Tuning a nanobody against thioredoxin

The target is a thioredoxin from Pseudomonadota: MITNLTQENFNSQVAKAPGTHVIRFWASWCKPCTMAQPIFMKVAQAMQAEAHFAEVNIDTQPDLARRFGIRSIPTVVVAKDGEAVDGSMGVVDQGTLKALVKRHLD

The starting binder is a nanobody (VHH): QVQLVESGGGLVQAGGSLRLSCAASRRLNGTYTVAWFRQAPGKEREFVAKITWLGGRTTYGDSVKGRFTISRDNAEYLVYLQMDSLKPEDTAVYYCAAHDILRRTPSGEYLYYWGQGTQVTVSS

Computed backbone of the complex, before any changes:
Amino acid sequence: MITNLTQENFNSQVAKAPGTHVIRFWASWCKPCTMAQPIFMKVAQAMQAEAHFAEVNIDTQPDLARRFGIRSIPTVVVAKDGEAVDGSMGVVDQGTLKALVKRHLD
Amino acid sequence: QVQLVESGGGLVQAGGSLRLSCAASRRLNGTYTVAWFRQAPGKEREFVAKITWLGGRTTYGDSVKGRFTISRDNAEYLVYLQMDSLKPEDTAVYYCAAHDILRRTPSGEYLYYWGQGTQVTVSS
Repeated sequence: MITNLTQENFNSQVAKAPGTHVIRFWASWCKPCTMAQPIFMKVAQAMQAEAHFAEVNIDTQPDLARRFGIRSIPTVVVAKDGEAVDGSMGVVDQGTLKALVKRHLD
Repeated sequence: QVQLVESGGGLVQAGGSLRLSCAASRRLNGTYTVAWFRQAPGKEREFVAKITWLGGRTTYGDSVKGRFTISRDNAEYLVYLQMDSLKPEDTAVYYCAAHDILRRTPSGEYLYYWGQGTQVTVSS
């Protein structure tokens, strides 16, 4: 399941939640984000028992995008136990995304 | 691409306090981690304190825990190190360092940005 993050639920869902959280930043006008979405969904479905998957729409949540300093999309950030620990900019393939997540599992 | 400038160093007597500042040339948010390190003459660089932006988590080296406090300003351009109960063994050059988890060297390691350092001298 992919959680839609907002300024209101971010602290409870990610910042103060235990475990590994994989967050994509996207917008509807972003064609590379559209290309990356099915890859993200496949990884989320395959790894939902191991990590939490979430997304931020930067148009509806500009404060979250600003809080993260997001300068380009698509961007994926991995957070672990309330700390941003890794990430990736641009479109990446499924294997690369899985490897990124696996580096931060317990 | 990010420049860091430390300030606030100086000479202080044992038991005194100093506050160091680290000014960044751009906003340090979200994916940045900022840390203070120190290096005394003839010694290796030692971790002092770290603050993450996402959860605001702080971590301290054992030798300074309980005496030093790291914090940041609301505008996200400044990181502070409040140093209380100073001892002569705290004498060192203090460096501010930052890395962005989205930026890596060609070898895959995090790209660190370092300040020039500020001298702290604690007299007995």

Numbering runs sequentially along each chain. The site spans the target's helical residues F10, A15, R67 and F68, strand residues T75 to V77 and E83 to M89, and adjoining loops. Initially the binder's CDR1 lies against target R66 to F68, CDR2 reaches from F10 to E83, and CDR3 follows A84 to G87.

Every structure and every effect on binding described here is computed, with none measured. Each design is built from and compared with the incumbent, the best design so far.

I101D+L102M is predicted to bind far worse. In the incumbent, binder I101 rests on target A84, V85 and D86, and L102 on target T75 and G87. The variant has no reliable placement, so its contacts are unknown. Aspartate plausibly suffers from losing nonpolar contact and bringing a negative charge near target D86, although methionine's share cannot be separated out.

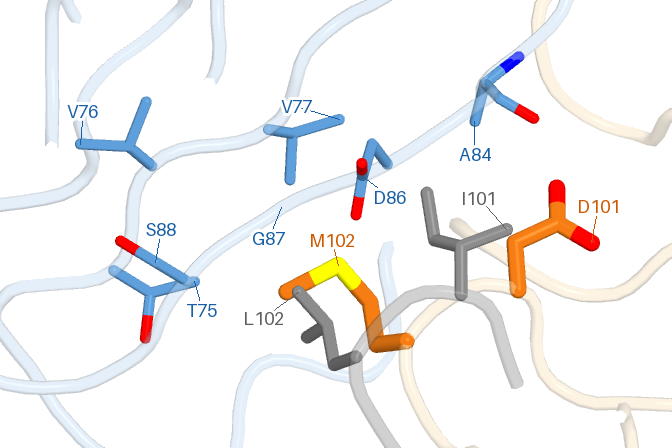
I101D+L102M near target T75, V77, A84 and D86, with old side chains gray, new ones orange and target residues blue. Here and below, any dashes link polar atoms that lie close in one sampled model; the description keeps to bonds found in a majority of the models.

With L54Q+I101F, predicted binding is reduced, and the binder's position becomes uncertain. Its CDR2 residue L54 normally nestles against target F10, F68 and G82 to A84. Glutamine would put a polar amide beside aromatic rings, while phenylalanine at 101 may be too bulky to lie along the target strand. Either could be responsible.

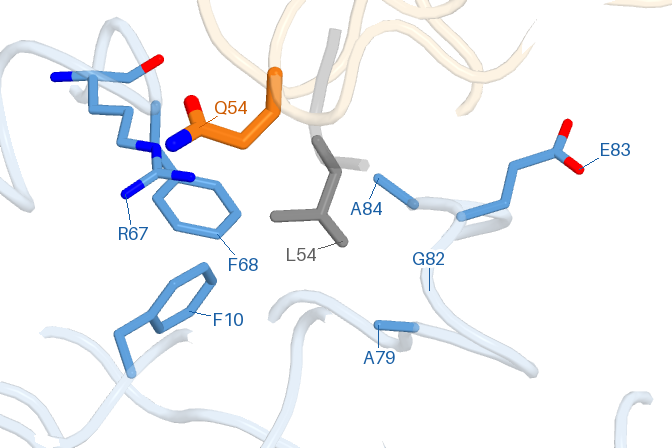
L54Q laid onto the earlier design's pose, near target F10, F68 and A84.

K50M+L54R is predicted to destabilize the complex severely, leaving no dependable binding geometry. Methionine cannot make binder K50's salt bridge with target E83, and arginine brings a charge to the greasy patch that L54 covers. Both are likely costs, since burying a charge is expensive without an opposite one to meet it.

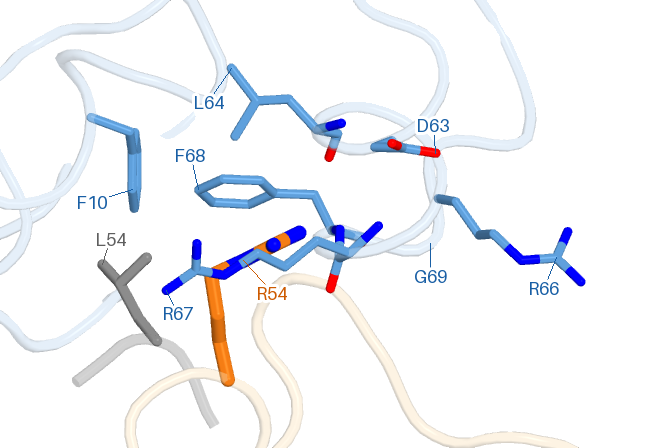
L54R laid onto the earlier design's pose, beside target F10, R67 and F68.

Y32D+T52S is predicted to bind better and becomes the incumbent. Binder position 32 has no consistent target contact before or after, and serine at 52 touches target E83 just as threonine does. The differences appear nearby: binder T31 gains a hydrogen bond to the backbone of target F68, the L54 backbone gains one to target R67, and binder R27 leaves target R66. The smaller side chains may let the loops settle differently, but neither can be credited alone.

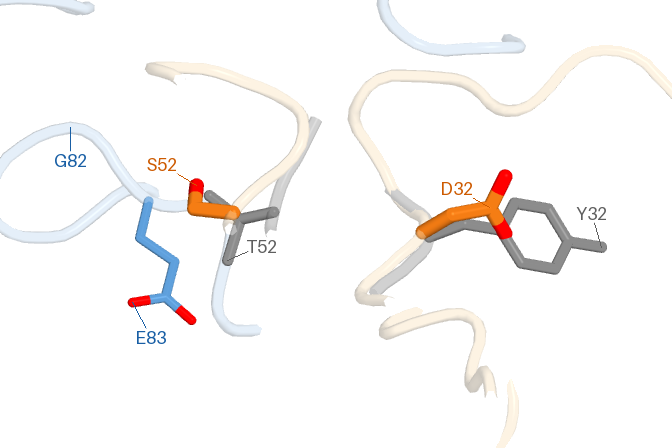
Y32D+T52S, shown with target G82 and E83.

R57T leaves predicted binding essentially unchanged and is not kept. Binder R57 lies against target D81 and hydrogen-bonds to its backbone, whereas threonine only grazes target E83. Giving up that hydrogen bond at no evident cost suggests that this part of CDR2 contributes little.

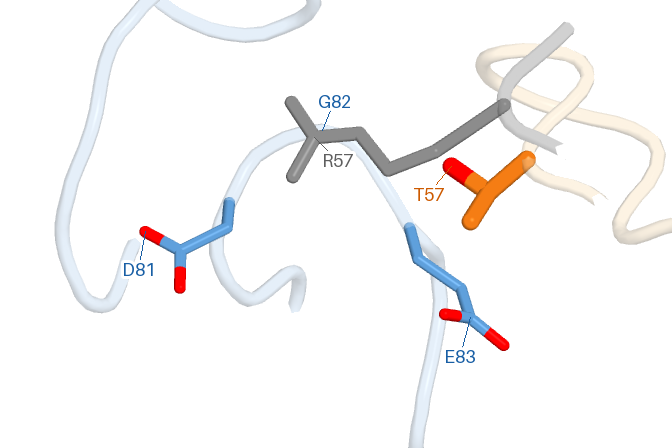
R57T next to target D81, G82 and E83.

G30L is predicted to bind far better and takes over as the incumbent. Glycine at this CDR1 position offers only a backbone-to-backbone hydrogen bond with target R67. Leucine keeps it and adds side-chain packing against target F10, R67 and F68. Elsewhere, binder T31 reaches target V77 and L54 reaches A79, while L54 loses its bond to R67 and L102 loses touch with target M89. The likely source of this large gain is that leucine covers aromatic surface that glycine leaves open.

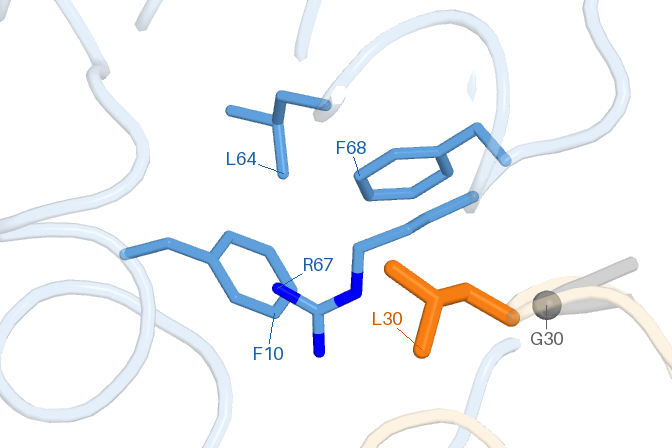
G30L among target F10, L64, R67 and F68.

Predicted binding falls sharply with R57A+L102E, and the complex cannot be modelled with confidence. In the incumbent, binder R57 touches target D81, while L102 sits on target T75, V77 and G87. Because the arginine was dispensable in R57T, suspicion falls mainly on glutamate, whose charge is poorly suited to that largely nonpolar surface.

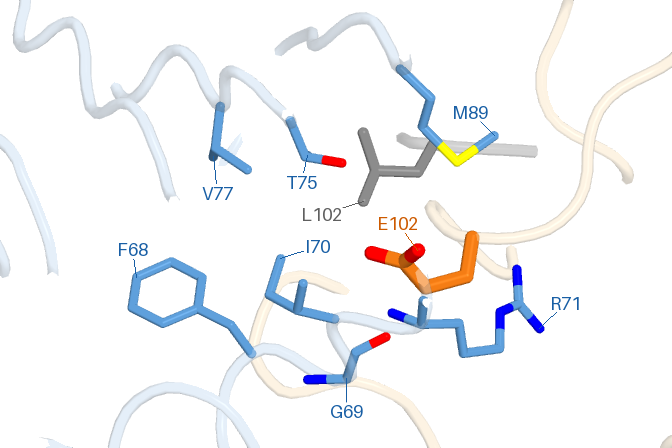
L102E laid onto the earlier design's pose, near target T75, V77 and M89.

L102Y+R104I is predicted to bind about equally well, so the incumbent stays. Tyrosine retains target T75 and G87 and trades V77 for M89. Isoleucine gives up binder R104's salt bridge with target D86 and merely brushes V85 and D86. Binder I101 and Y110 add packing on target G87 and V85 respectively, and binder R103 no longer sits close to the like-charged target R71. Gains may be offsetting the lost bridge, but position 102 evidently has room for a ring.

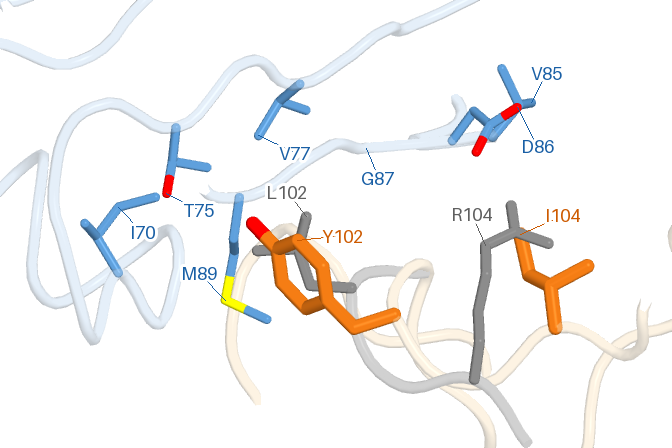
L102Y+R104I along target T75, V77, D86 and M89.

L30W+S52L is predicted to bind worse. Tryptophan meets the same target residues as L30, and leucine at 52 still touches target E83. Around them, however, binder K50 loses its salt bridge, L54 loses target F68 and T31 loses target V77, while binder R27 approaches the like-charged target R67. New hydrogen bonds from the backbone of binder L54 and G55 to E83 apparently fail to compensate. One or both larger side chains probably push their neighbors out of place.

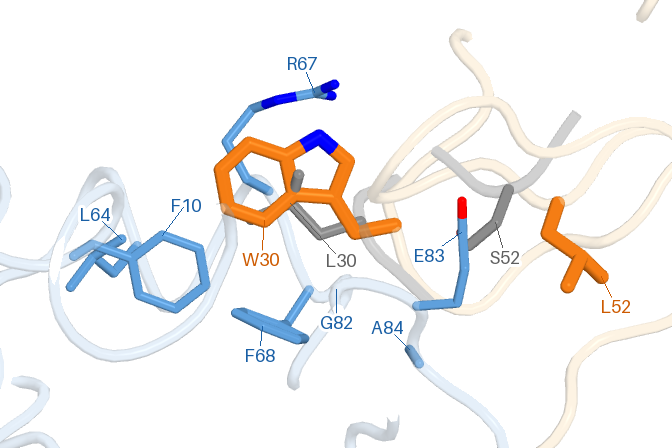
L30W+S52L with target F10, R67, F68 and E83.

For S52N+G55S, predicted binding is greatly reduced. Asparagine stays against target E83. Binder G55 uses its backbone to hydrogen-bond with target K16 and G82; serine loses the K16 bond but keeps the one to G82, adding another bond and some packing there. Binder L54 slips off target A79. These contacts hardly explain so large a drop, though crowding or strain in CDR2 could.

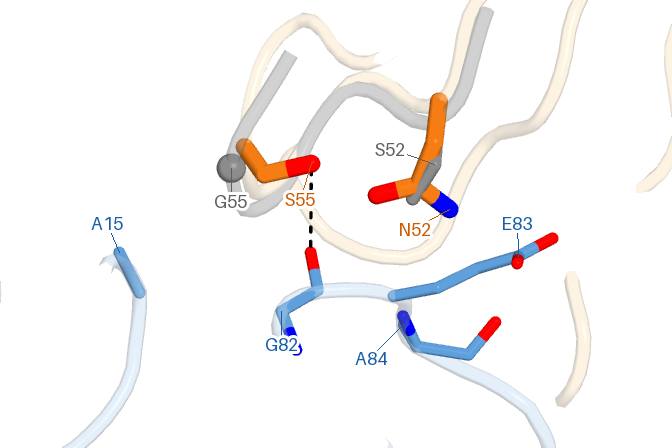
S52N+G55S beside target A15, G82, E83 and A84.

L54R+G55D is also predicted to bind far worse, with no trustworthy arrangement of the two proteins. By now binder L54 is surrounded by target F10, A15, F68, A79 and G82 to A84, an unpromising home for arginine. Aspartate meanwhile replaces the closely fitting binder G55 near the acidic target D81 and E83. Both charges may hurt.

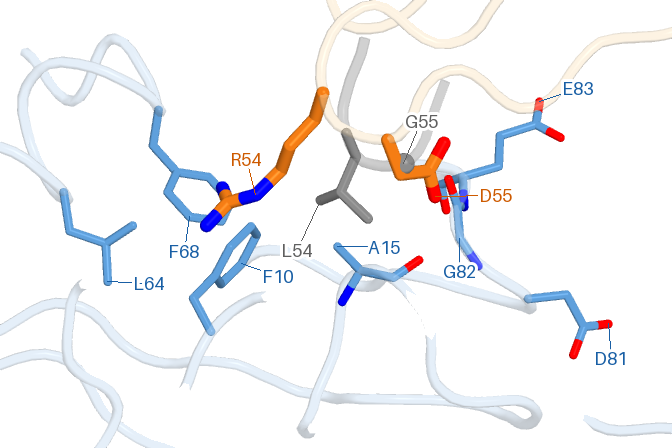
L54R+G55D laid onto the earlier design's pose, near target F10, F68, D81 and E83.

R103W makes no appreciable difference to predicted binding and is not carried forward. Binder R103 sits close to target R71, positive against positive, and tryptophan replaces that pairing with packing on R71. This looks favorable on paper, but the original repulsion may be weak, as it often is when water can screen the charges.

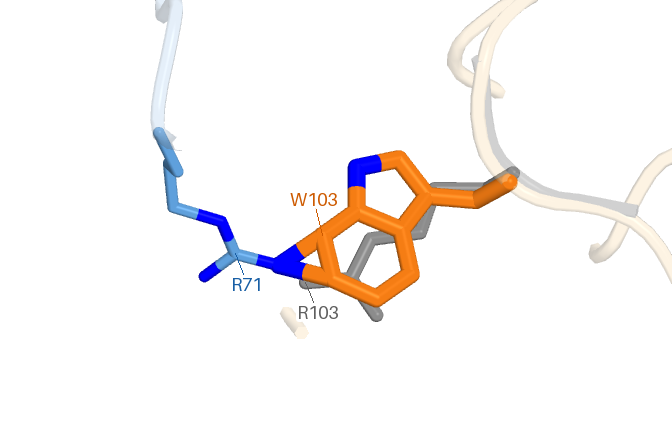
R103W alongside target R71.

N29L+I101V is predicted to stabilize the complex and becomes the new incumbent. Binder N29 touches target F68 and G69, while leucine touches only G69. Valine at 101 holds on to target A84, V85 and D86 but lets go of V77, and binder L54 stops touching target E83. The contacts do not explain the gain. Valine may simply fit more comfortably, which would agree with the predicted loss in the design containing I101F.

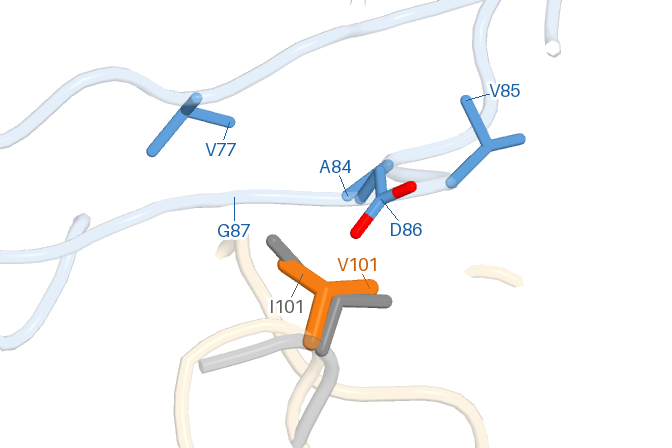
I101V against target V77, A84, V85 and D86.

G55I alone is predicted to bind far worse, and no clear binding position emerges. Glycine lets the binder's backbone approach target K16 and G82 closely enough to hydrogen-bond. A branched side chain probably obstructs that approach or distorts the loop. This replacement isolates position 55, and makes it a likely contributor to the predicted losses with serine and aspartate too.

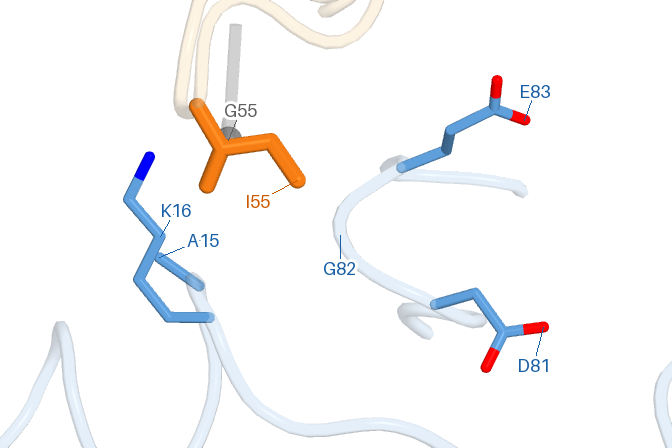
G55I laid onto the earlier design's pose, near target A15, K16 and G82.

Predicted binding is improved by H99Y+Y110F, and both replacements enter the incumbent. Binder H99 has no lasting target contact, and tyrosine only just reaches target E83. Phenylalanine lacks the hydroxyl of binder Y110, so a hydrogen bond to the backbone of target V85 gives way to a light touch. These contacts do not account for the result; an effect on the shape of CDR3 is possible.

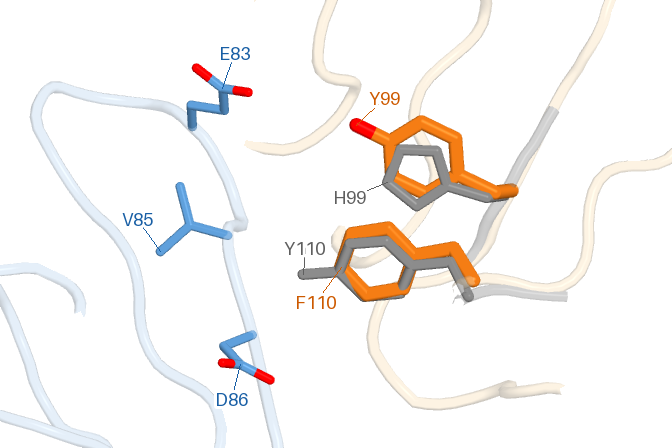
H99Y+Y110F near target E83, V85 and D86.

S52R is predicted to destabilize the complex greatly. Like serine, arginine lies against target E83 and hydrogen-bonds to the backbone of target A84, but it forms no salt bridge despite the nearby acid. Binder L54 loses target A15 and A79 and returns to E83. The long side chain seems to displace L54, echoing the contacts that residue loses in the designs with leucine or asparagine at 52.

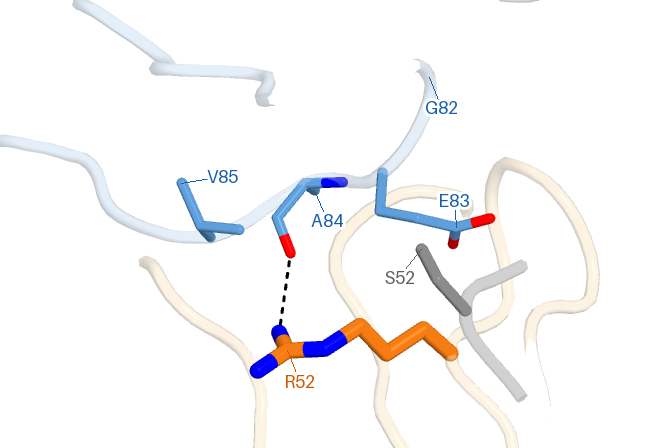
S52R next to target G82, E83, A84 and V85.

The best design overall carries N29L+G30L+Y32D+T52S+H99Y+I101V+Y110F. It has a confidently modelled interface and is predicted to bind far better than the starting nanobody.

Its sequence is: QVQLVESGGGLVQAGGSLRLSCAASRRLLLTDTVAWFRQAPGKEREFVAKISWLGGRTTYGDSVKGRFTISRDNAEYLVYLQMDSLKPEDTAVYYCAAYDVLRRTPSGEFLYYWGQGTQVTVSS

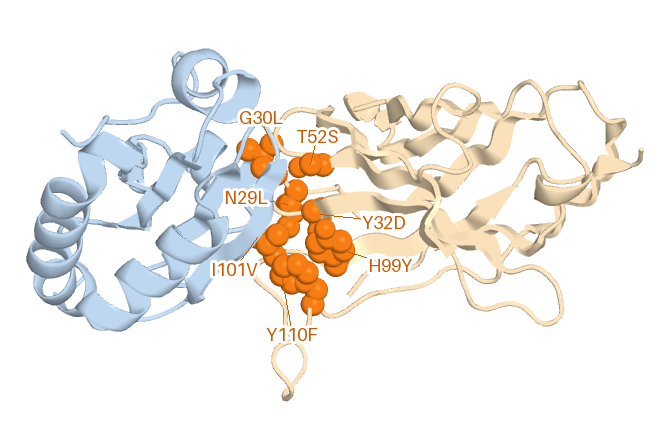
The whole final complex, with the target pale blue, the binder pale orange and side chains that differ from the start as orange spheres.

For this target, the predictions favor nonpolar cover over F10 and F68, supplied by leucines at binder positions 30 and 54. G30L is the only replacement shown to help on its own, and every design that makes 54 polar or charged fares worse. Around L54, they favor keeping CDR2 compact, with a small serine at 52 and glycine at 55 for backbone hydrogen bonding to the target.

Along the target's strands, the predictions favor a modest aliphatic residue such as valine at binder 101 and a hydrophobic one at 102, where leucine serves and tyrosine appears tolerated. Binder T31 bonds to the backbone of target F68, and K50 and R104 pair with target E83 and D86, although none is tested alone. Positions 57 and 103 look forgiving. The replacements to avoid, as modelled, are those that put charge at 54, acids at 101 or 102, bulk at 52, or a side chain at 55.